The binder covers a largely hydrophobic patch on a copper-binding protein from Sphingomonadales, where a short helix and nearby loops present phenylalanine, methionine and isoleucine side chains.

Target sequence: MNARTIEIDMKNFAFVPATITLQRGAPYRLRFVNTAGGGHNFVAKAFFEQATIDPASRSTINKGEVDLGGGESGDVRLVVNRIGTYDVHCSHFMHSIFGMKGKIVVR

Starting minibinder, 76 residues: QSEEEFKREFLERAEDTLKEYGVEDVEEFAMTLYERVIEGIPFDVEQFRENVKGYSEKEKKAAKASEKIILEYLSQ

Structure prediction before any mutation:
């Protein structure tokens, strides 16, 4: 599979990169890495709902979230289906207020 | 002041302030604040206050407590 890999670093308290641009219809491997010592998640319910997710990646997503403990990583392989801008955030208490949020832009 | 002594004193003071503002799970949240402080993350008060808009009263209380704790530390 010729999926493009996009690495998303989860730090205290940011996603790096904060904005991710994807092309509709292209295959991607989103590689999430939590480089912090504490837990973080990547909440992207609307984005994941519109994507076709590789069955092998389904266990990495729980209720539209990728939830990683400190030092953990996870892969999501998908094809994005719908053009739009999708907000993402960490739902750990106060993390988004501290700046842990971003966007996925599908075009 | 040793790193461990600083950590203990920070957490105790932060927990007291968080309780005063009615924040729940004060031990966990005090650790979150400690981790932010030791990483040296810049604190932009104006951006922080803007980020708080639109959040719940629970989050706004925690934000006020966080602002007090962080600004007191930075003013030392």
């Amino acid at each position: 599979m010729n999926a493009r890999t996009i690495e998303i670093d989860m730090k205290n308290f940011a996603f790096v990169p904060a904005t991710i641009t994807l092309q509709r219809g292209a295959p991607y491997r989103l590689r999430f890495v939590n480089t912090a010592g504490g837990g973080h998640n990547f909440v992207a319910k609307a984005f994941f709902e519109q994507a076709t997710i590789d069955p092998a990646s389904r266990s990495t997503i729980n209720k539209g979230e990728v939830d990683l403990g400190g030092g953990e990583s996870g892969d999501v392989r998908l094809v994005v289906n719908r053009i739009g801008t999708y907000d993402v955030h960490c739902s750990h208490f106060m993390h988004s207020i501290f700046g842990m949020k971003g966007k996925i832009v599908v075009r | 002041q040793s790193e461990e002594e600083f950590k203990r004193e920070f957490l105790e003071r932060a927990e007291d302030t968080l309780k005063e503002y009615g924040v729940e799970d004060v031990e966990e949240f005090a650790m979150t604040l400690y981790e932010r402080v030791i990483e040296g993350i810049p604190f932009d008060v104006e951006q922080f206050r803007e980020n708080v808009k639109g959040y719940s009263e629970k989050e706004k209380k925690a934000a006020k407590a966080s602002e007090k704790i962080i600004l007191e530390y930075l003013s030392q």

All structures and binding effects described here are computed; none has been measured. At the start, binder helix 2 lies across target N12, F13, F93, M94 and F98. Helix 3 and the following loop meet target S96, I97 and F98, while helix 4 runs along target F93, M94, I97 and F98. Every substitution is in the binder, and each mutant is compared with the parent, the best design so far.

## Mutant 1

Q: Is the binder with A63->E weaker or stronger?

A: Much weaker, by prediction. A63, on helix 4, only grazes target M94, and with glutamate there the binder has no reliable placement. A plausible cause is the cost of bringing a charge up to a nonpolar surface.

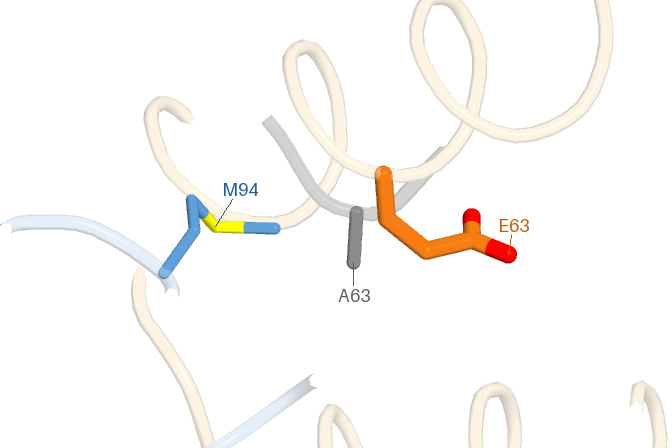
A63->E beside target M94, with the old side chain gray, the new one orange and target residues blue. Throughout, dashed lines are the polar contacts of just the one model drawn; the description keeps to bonds found in a majority of the models.

## Mutant 2

Q: With A63->R + I70->M, would the binder hold the target more firmly?

A: No, it is predicted to hold far less firmly. In the parent, these helix 4 residues brush target M94 and F98, respectively. The mutant yields no convincing complex. Charge at 63 may again be unwelcome, but the methionine could also contribute.

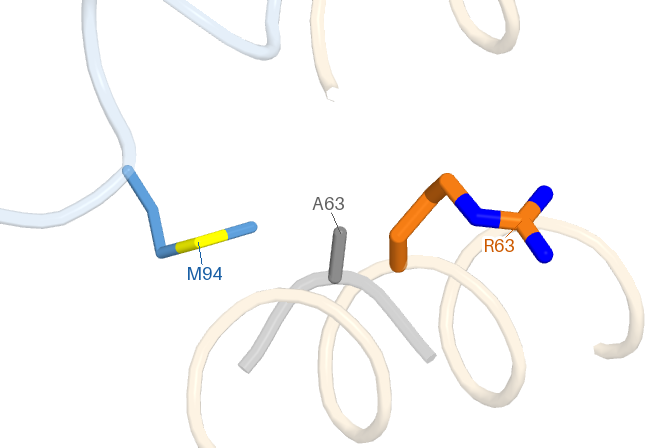
A63->R beside target M94.

## Mutant 3

Q: Would you expect I41->K + I70->Y to help the binder engage the target?

A: No, modelled engagement suffers greatly. Binder loop residue I41 lightly touches target N12 and F13, and binder I70 just reaches target F98. The mutant's position is uncertain, and those slight contacts do not explain so large a loss.

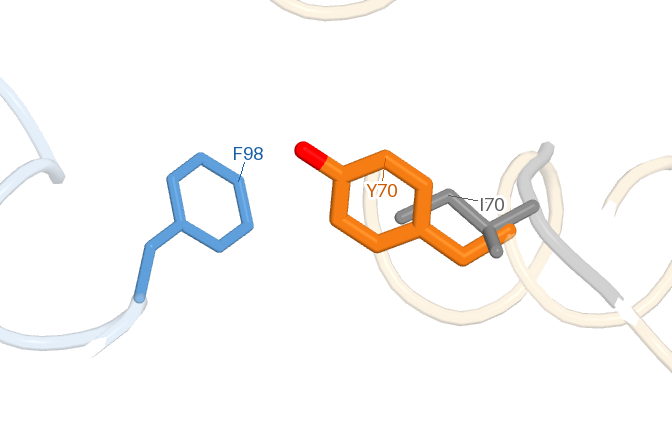
I70->Y near target F98, with the mutant laid onto the parent's pose.

## Mutant 4

Q: Suppose we introduce E39->K. What happens to binding?

A: Predicted binding decreases sharply. E39, on helix 2, hydrogen-bonds to target N12, whereas the lysine mutant finds no dependable binding mode. Glutamate can accept a hydrogen bond from asparagine and lysine cannot, though the charge reversal itself may also matter.

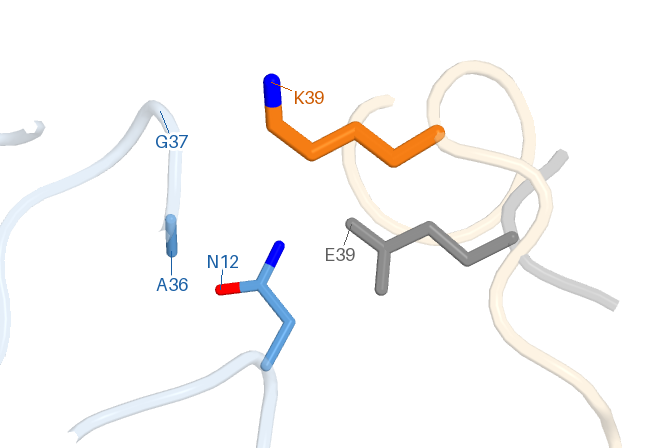
E39->K with target N12, A36 and G37.

## Mutant 5

Q: True or false: E39->Y + A62->S strengthens binding.

A: False; computed binding gets much weaker. Tyrosine replaces the carboxylate bonded to target N12, and serine puts a hydroxyl where helix 4 rests on target F93 and M94. Either could be why no clear docking arrangement emerges.

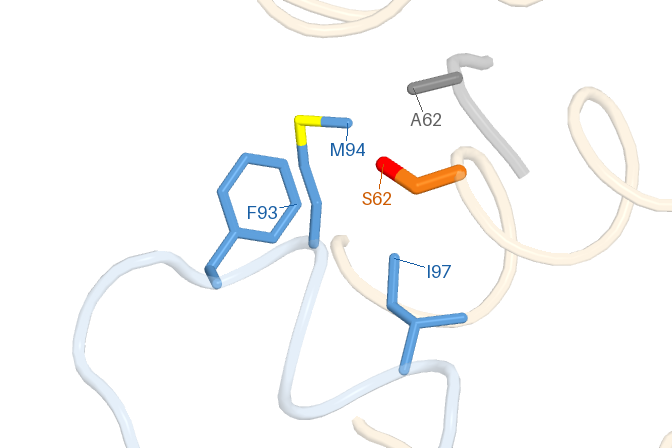
A62->S among target F93, M94 and I97.

## Mutant 6

Q: Does T32->F + A63->Y make the binder weaker or stronger?

A: Weaker, in the prediction. On helix 2, T32 touches target F13, while phenylalanine also reaches target N12, H40, H95 and F98. Binder Y63 settles against target M94. However, binder N51 loses its packing and backbone hydrogen bond with target I97, and binder Y55 loses its bond to target S96. The added bulk may lever that side of the interface away.

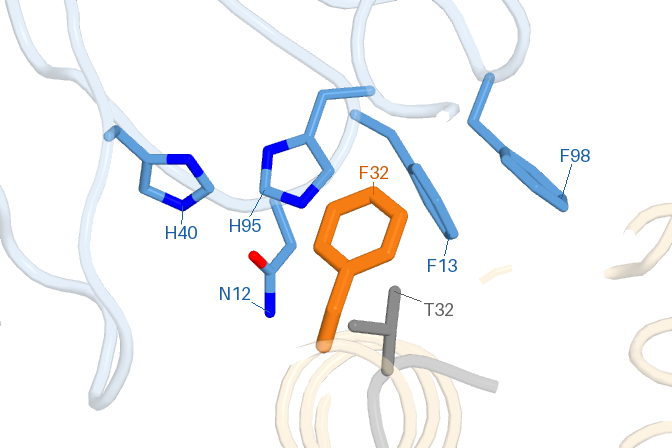
T32->F with target N12, F13, H40, H95 and F98.

## Mutant 7

Q: Would L33->H give the binder a firmer hold?

A: No, the modelled hold is less firm. L33, on helix 2, lies against target F98, and the histidine mutant cannot be placed with confidence. A polar imidazole is probably a poorer partner than leucine for this nonpolar ring.

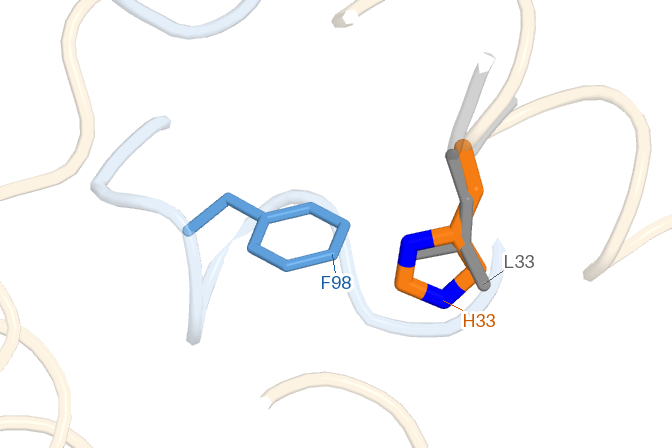
L33->H beside target F98.

## Mutant 8

Q: Should K58->R + I70->H help the binder engage?

A: No, the pair is expected to hinder engagement. On helix 4, K58 leans on target F93 and I70 skims target F98. The mutant has no well-defined bound position. Arginine keeps the charge but changes the shape, and histidine adds polarity; their effects cannot be separated.

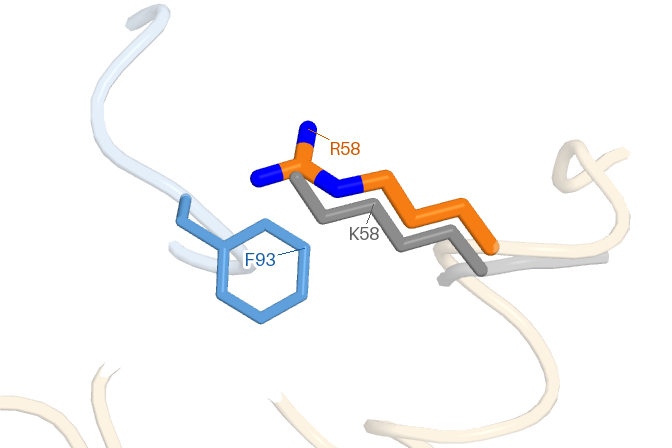
K58->R near target F93, with the mutant laid onto the parent's pose.

## Mutant 9

Q: What happens to binding if we introduce F48->Y + Y55->K?

A: Predicted binding increases, and this mutant becomes the parent. On helix 3, Y48 keeps phenylalanine's contacts with target I97 and F98. In the loop, K55 still lies against target I97 but lacks the tyrosine's hydrogen bond to target S96. The contacts do not explain the gain or show which substitution supplies it.

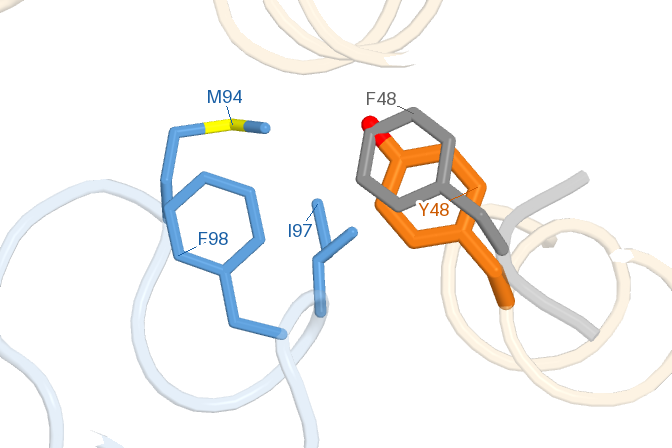
F48->Y with target M94, I97 and F98.

## Mutant 10

Q: True or false: R36->Y + Y73->F strengthens binding.

A: True, modelled binding improves, and both substitutions carry forward. Position 36, on helix 2, meets target F13 and F98 before and after, and an aromatic ring may suit those phenylalanines better than a charged group. Position 73, on helix 4, has no lasting target contact in either form, though an indirect effect is possible. The gain comes despite binder S66 losing contact with target F98.

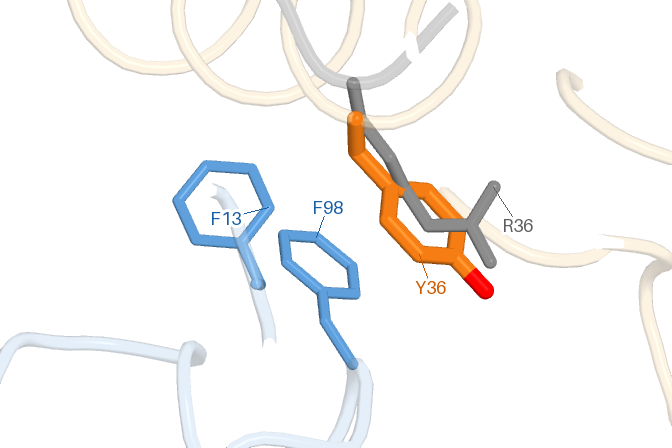
R36->Y with target F13 and F98.

## Mutant 11

Q: Weaker or stronger: the binder with L33->Y + V52->Y?

A: Far weaker, as computed. Binder L33 sits against target F98, and V52, on helix 3, against target I97. With tyrosines, no credible complex forms, suggesting that at least one site lacks room for a large ring.

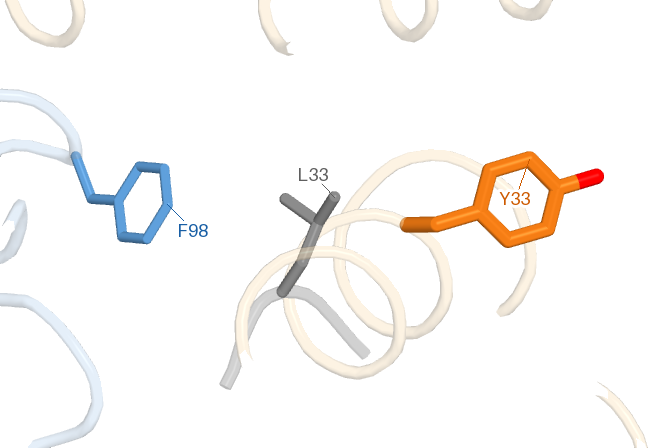
L33->Y near target F98, with the mutant laid onto the parent's pose.

## Mutant 12

Q: Had the binder carried E59->R, would it hold on more firmly?

A: No, its predicted hold is about as firm as before, and the parent stays. E59, on helix 4, contacts target F93 and M94; arginine keeps these and adds target I97. Since either charge serves, the side chain's carbon stretch probably does the packing.

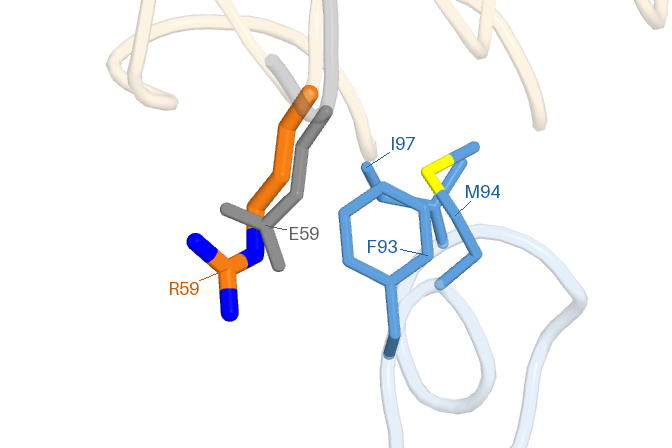
E59->R with target F93, M94 and I97.

## Mutant 13

Q: Would you expect Y48->V + A62->L to aid engagement?

A: No, it is predicted to hinder engagement severely. Valine removes the ring covering target I97 and F98, while leucine adds bulk where alanine fits against target F93 and M94. A cavity, a clash or both could explain why the binder has no settled placement.

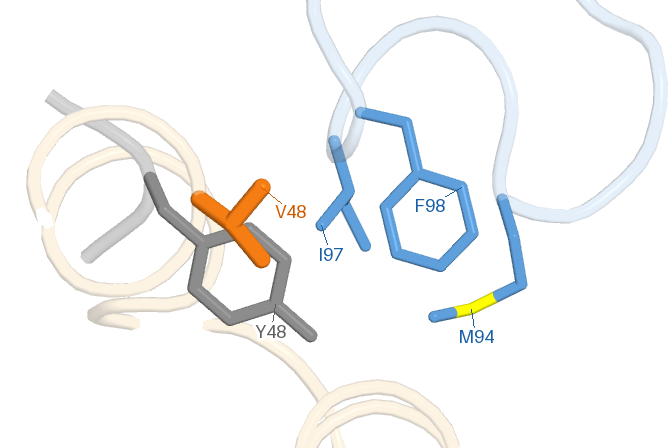
Y48->V with target M94, I97 and F98.

## Mutant 14

Q: Say we make E9->R + Y36->M. How does binding respond?

A: Computed binding decreases. Position 9, on helix 1, makes no persistent target contact either way. Methionine still reaches target F13 and F98. Binder E35 gains a hydrogen bond to target N12, binder I41 also meets that residue, and binder E59 meets target I97. Losing the aromatic ring may outweigh these additions, although the charge reversal could contribute.

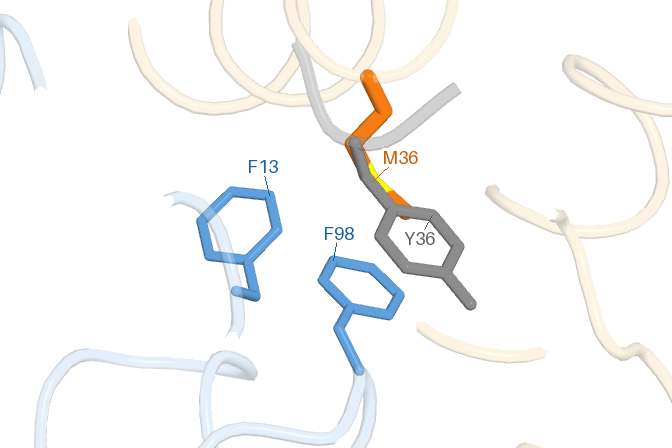
Y36->M with target F13 and F98.

## Mutant 15

Q: True or false: F29->V strengthens binding.

A: True, binding is predicted to improve, making this the new parent. On helix 2, F29 spans target F93, M94 and F98, whereas valine touches only F93. Binder T32 now reaches target F98, binder K55 hydrogen-bonds to target S96, and binder A63 meets target I97, although binder E59 leaves target M94. The smaller residue seems to let its neighbours seat better.

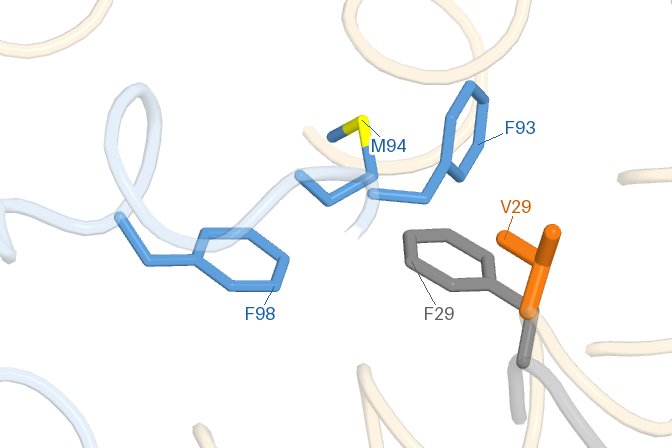
F29->V with target F93, M94 and F98.

## Mutant 16

Q: Is binding weaker or stronger with L33->G + A63->V?

A: Much weaker, in the model. Binder L33 and A63 contact target F98 and I97, respectively, and the mutant docks in no trustworthy way. Glycine removes a packing side chain and can destabilize a helix, while valine may crowd the alanine's site.

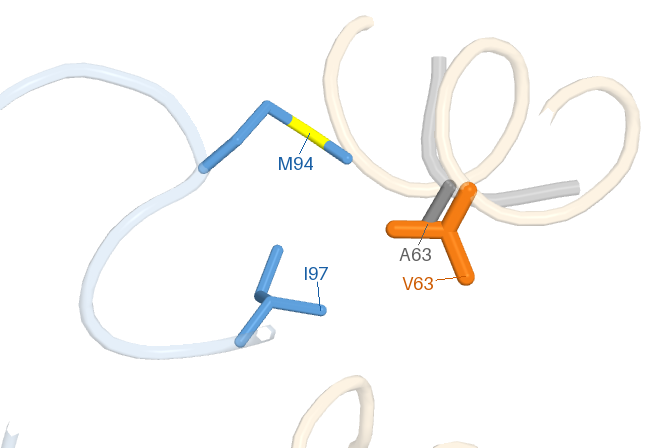
A63->V with target M94 and I97.

## Mutant 17

Q: Would the binder grip more firmly with Y36->R + Y48->F?

A: No, the computed grip is less firm. Both positions return to their starting residues and keep their partners, target F13 and F98 for 36 and target I97 and F98 for 48. Binder V52 and A63 lose touch with target I97, while binder E59 gains it. At least one tyrosine therefore appears useful.

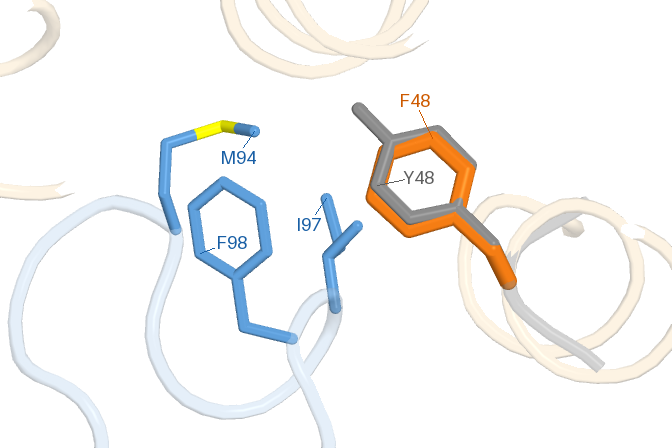
Y48->F with target M94, I97 and F98.

## Mutant 18

Q: Is E35->L + K55->A likely to help engagement?

A: No, predicted engagement seems unaffected, so the parent is kept. On helix 2, leucine contacts target F13 as glutamate does. Alanine still touches target I97 but loses the hydrogen bond to target S96. Binder E59 may compensate by bonding to the backbone of target M94 and contacting target I97.

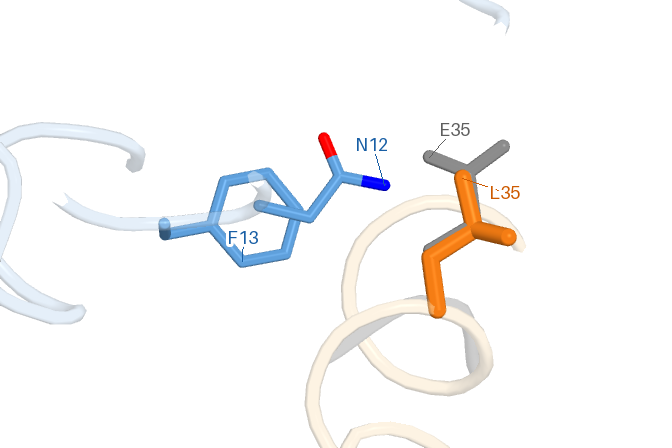
E35->L with target N12 and F13.

## Mutant 19

Q: If we introduce N51->F + K58->V, what happens to binding?

A: Modelled binding decreases steeply. N51, on helix 3, hydrogen-bonds to target K101 and the backbone of target I97; phenylalanine touches both but can form neither bond. Binder V58 loses lysine's contact with target F93, and binder V52 and A63 part from target I97. Either substitution could drive the loss.

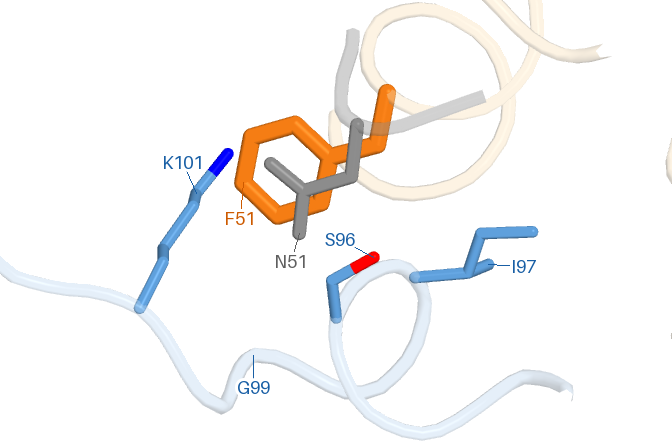
N51->F with target S96, I97, G99 and K101.

## What the target wants

The best design is mutant 15, which carries F29->V + R36->Y + F48->Y + Y55->K + Y73->F. Its predicted binding is far better than the starting design's, and its interface is modelled with confidence.

Final sequence: QSEEEFKREFLERAEDTLKEYGVEDVEEVAMTLYEYVIEGIPFDVEQYRENVKGKSEKEKKAAKASEKIILEFLSQ

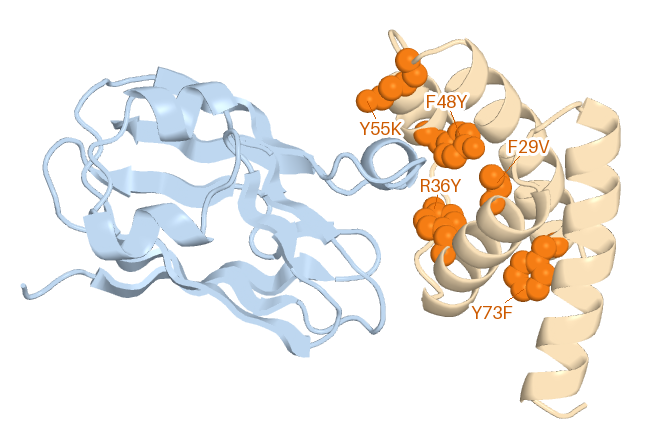
The final complex, with the target pale blue, the binder pale orange and side chains that differ from the start as orange spheres.

The predictions favor a closely fitted, mostly nonpolar cover for target F13, F93, M94, I97 and F98. Binder Y36 lies against target F13 and F98, and binder Y48 against target I97 and F98, though neither tyrosine is tested alone. Around them, the favored binder has leucine at 33, valine rather than phenylalanine at 29, and compact residues at 52, 62 and 63.

At the polar edges, the predictions favor keeping binder E39 beside target N12 and, on evidence from paired substitutions, binder N51 bonded to target I97 and K101 and binder K58 against target F93. Binder positions 35, 55 and 59 appear more tolerant.

They disfavor histidine at binder position 33, lysine at 39 and glutamate at 63, and every pair that alters I70 also fares poorly. Extra contacts alone do not ensure better predicted binding, so avoid bulk that comes at the expense of the surrounding fit.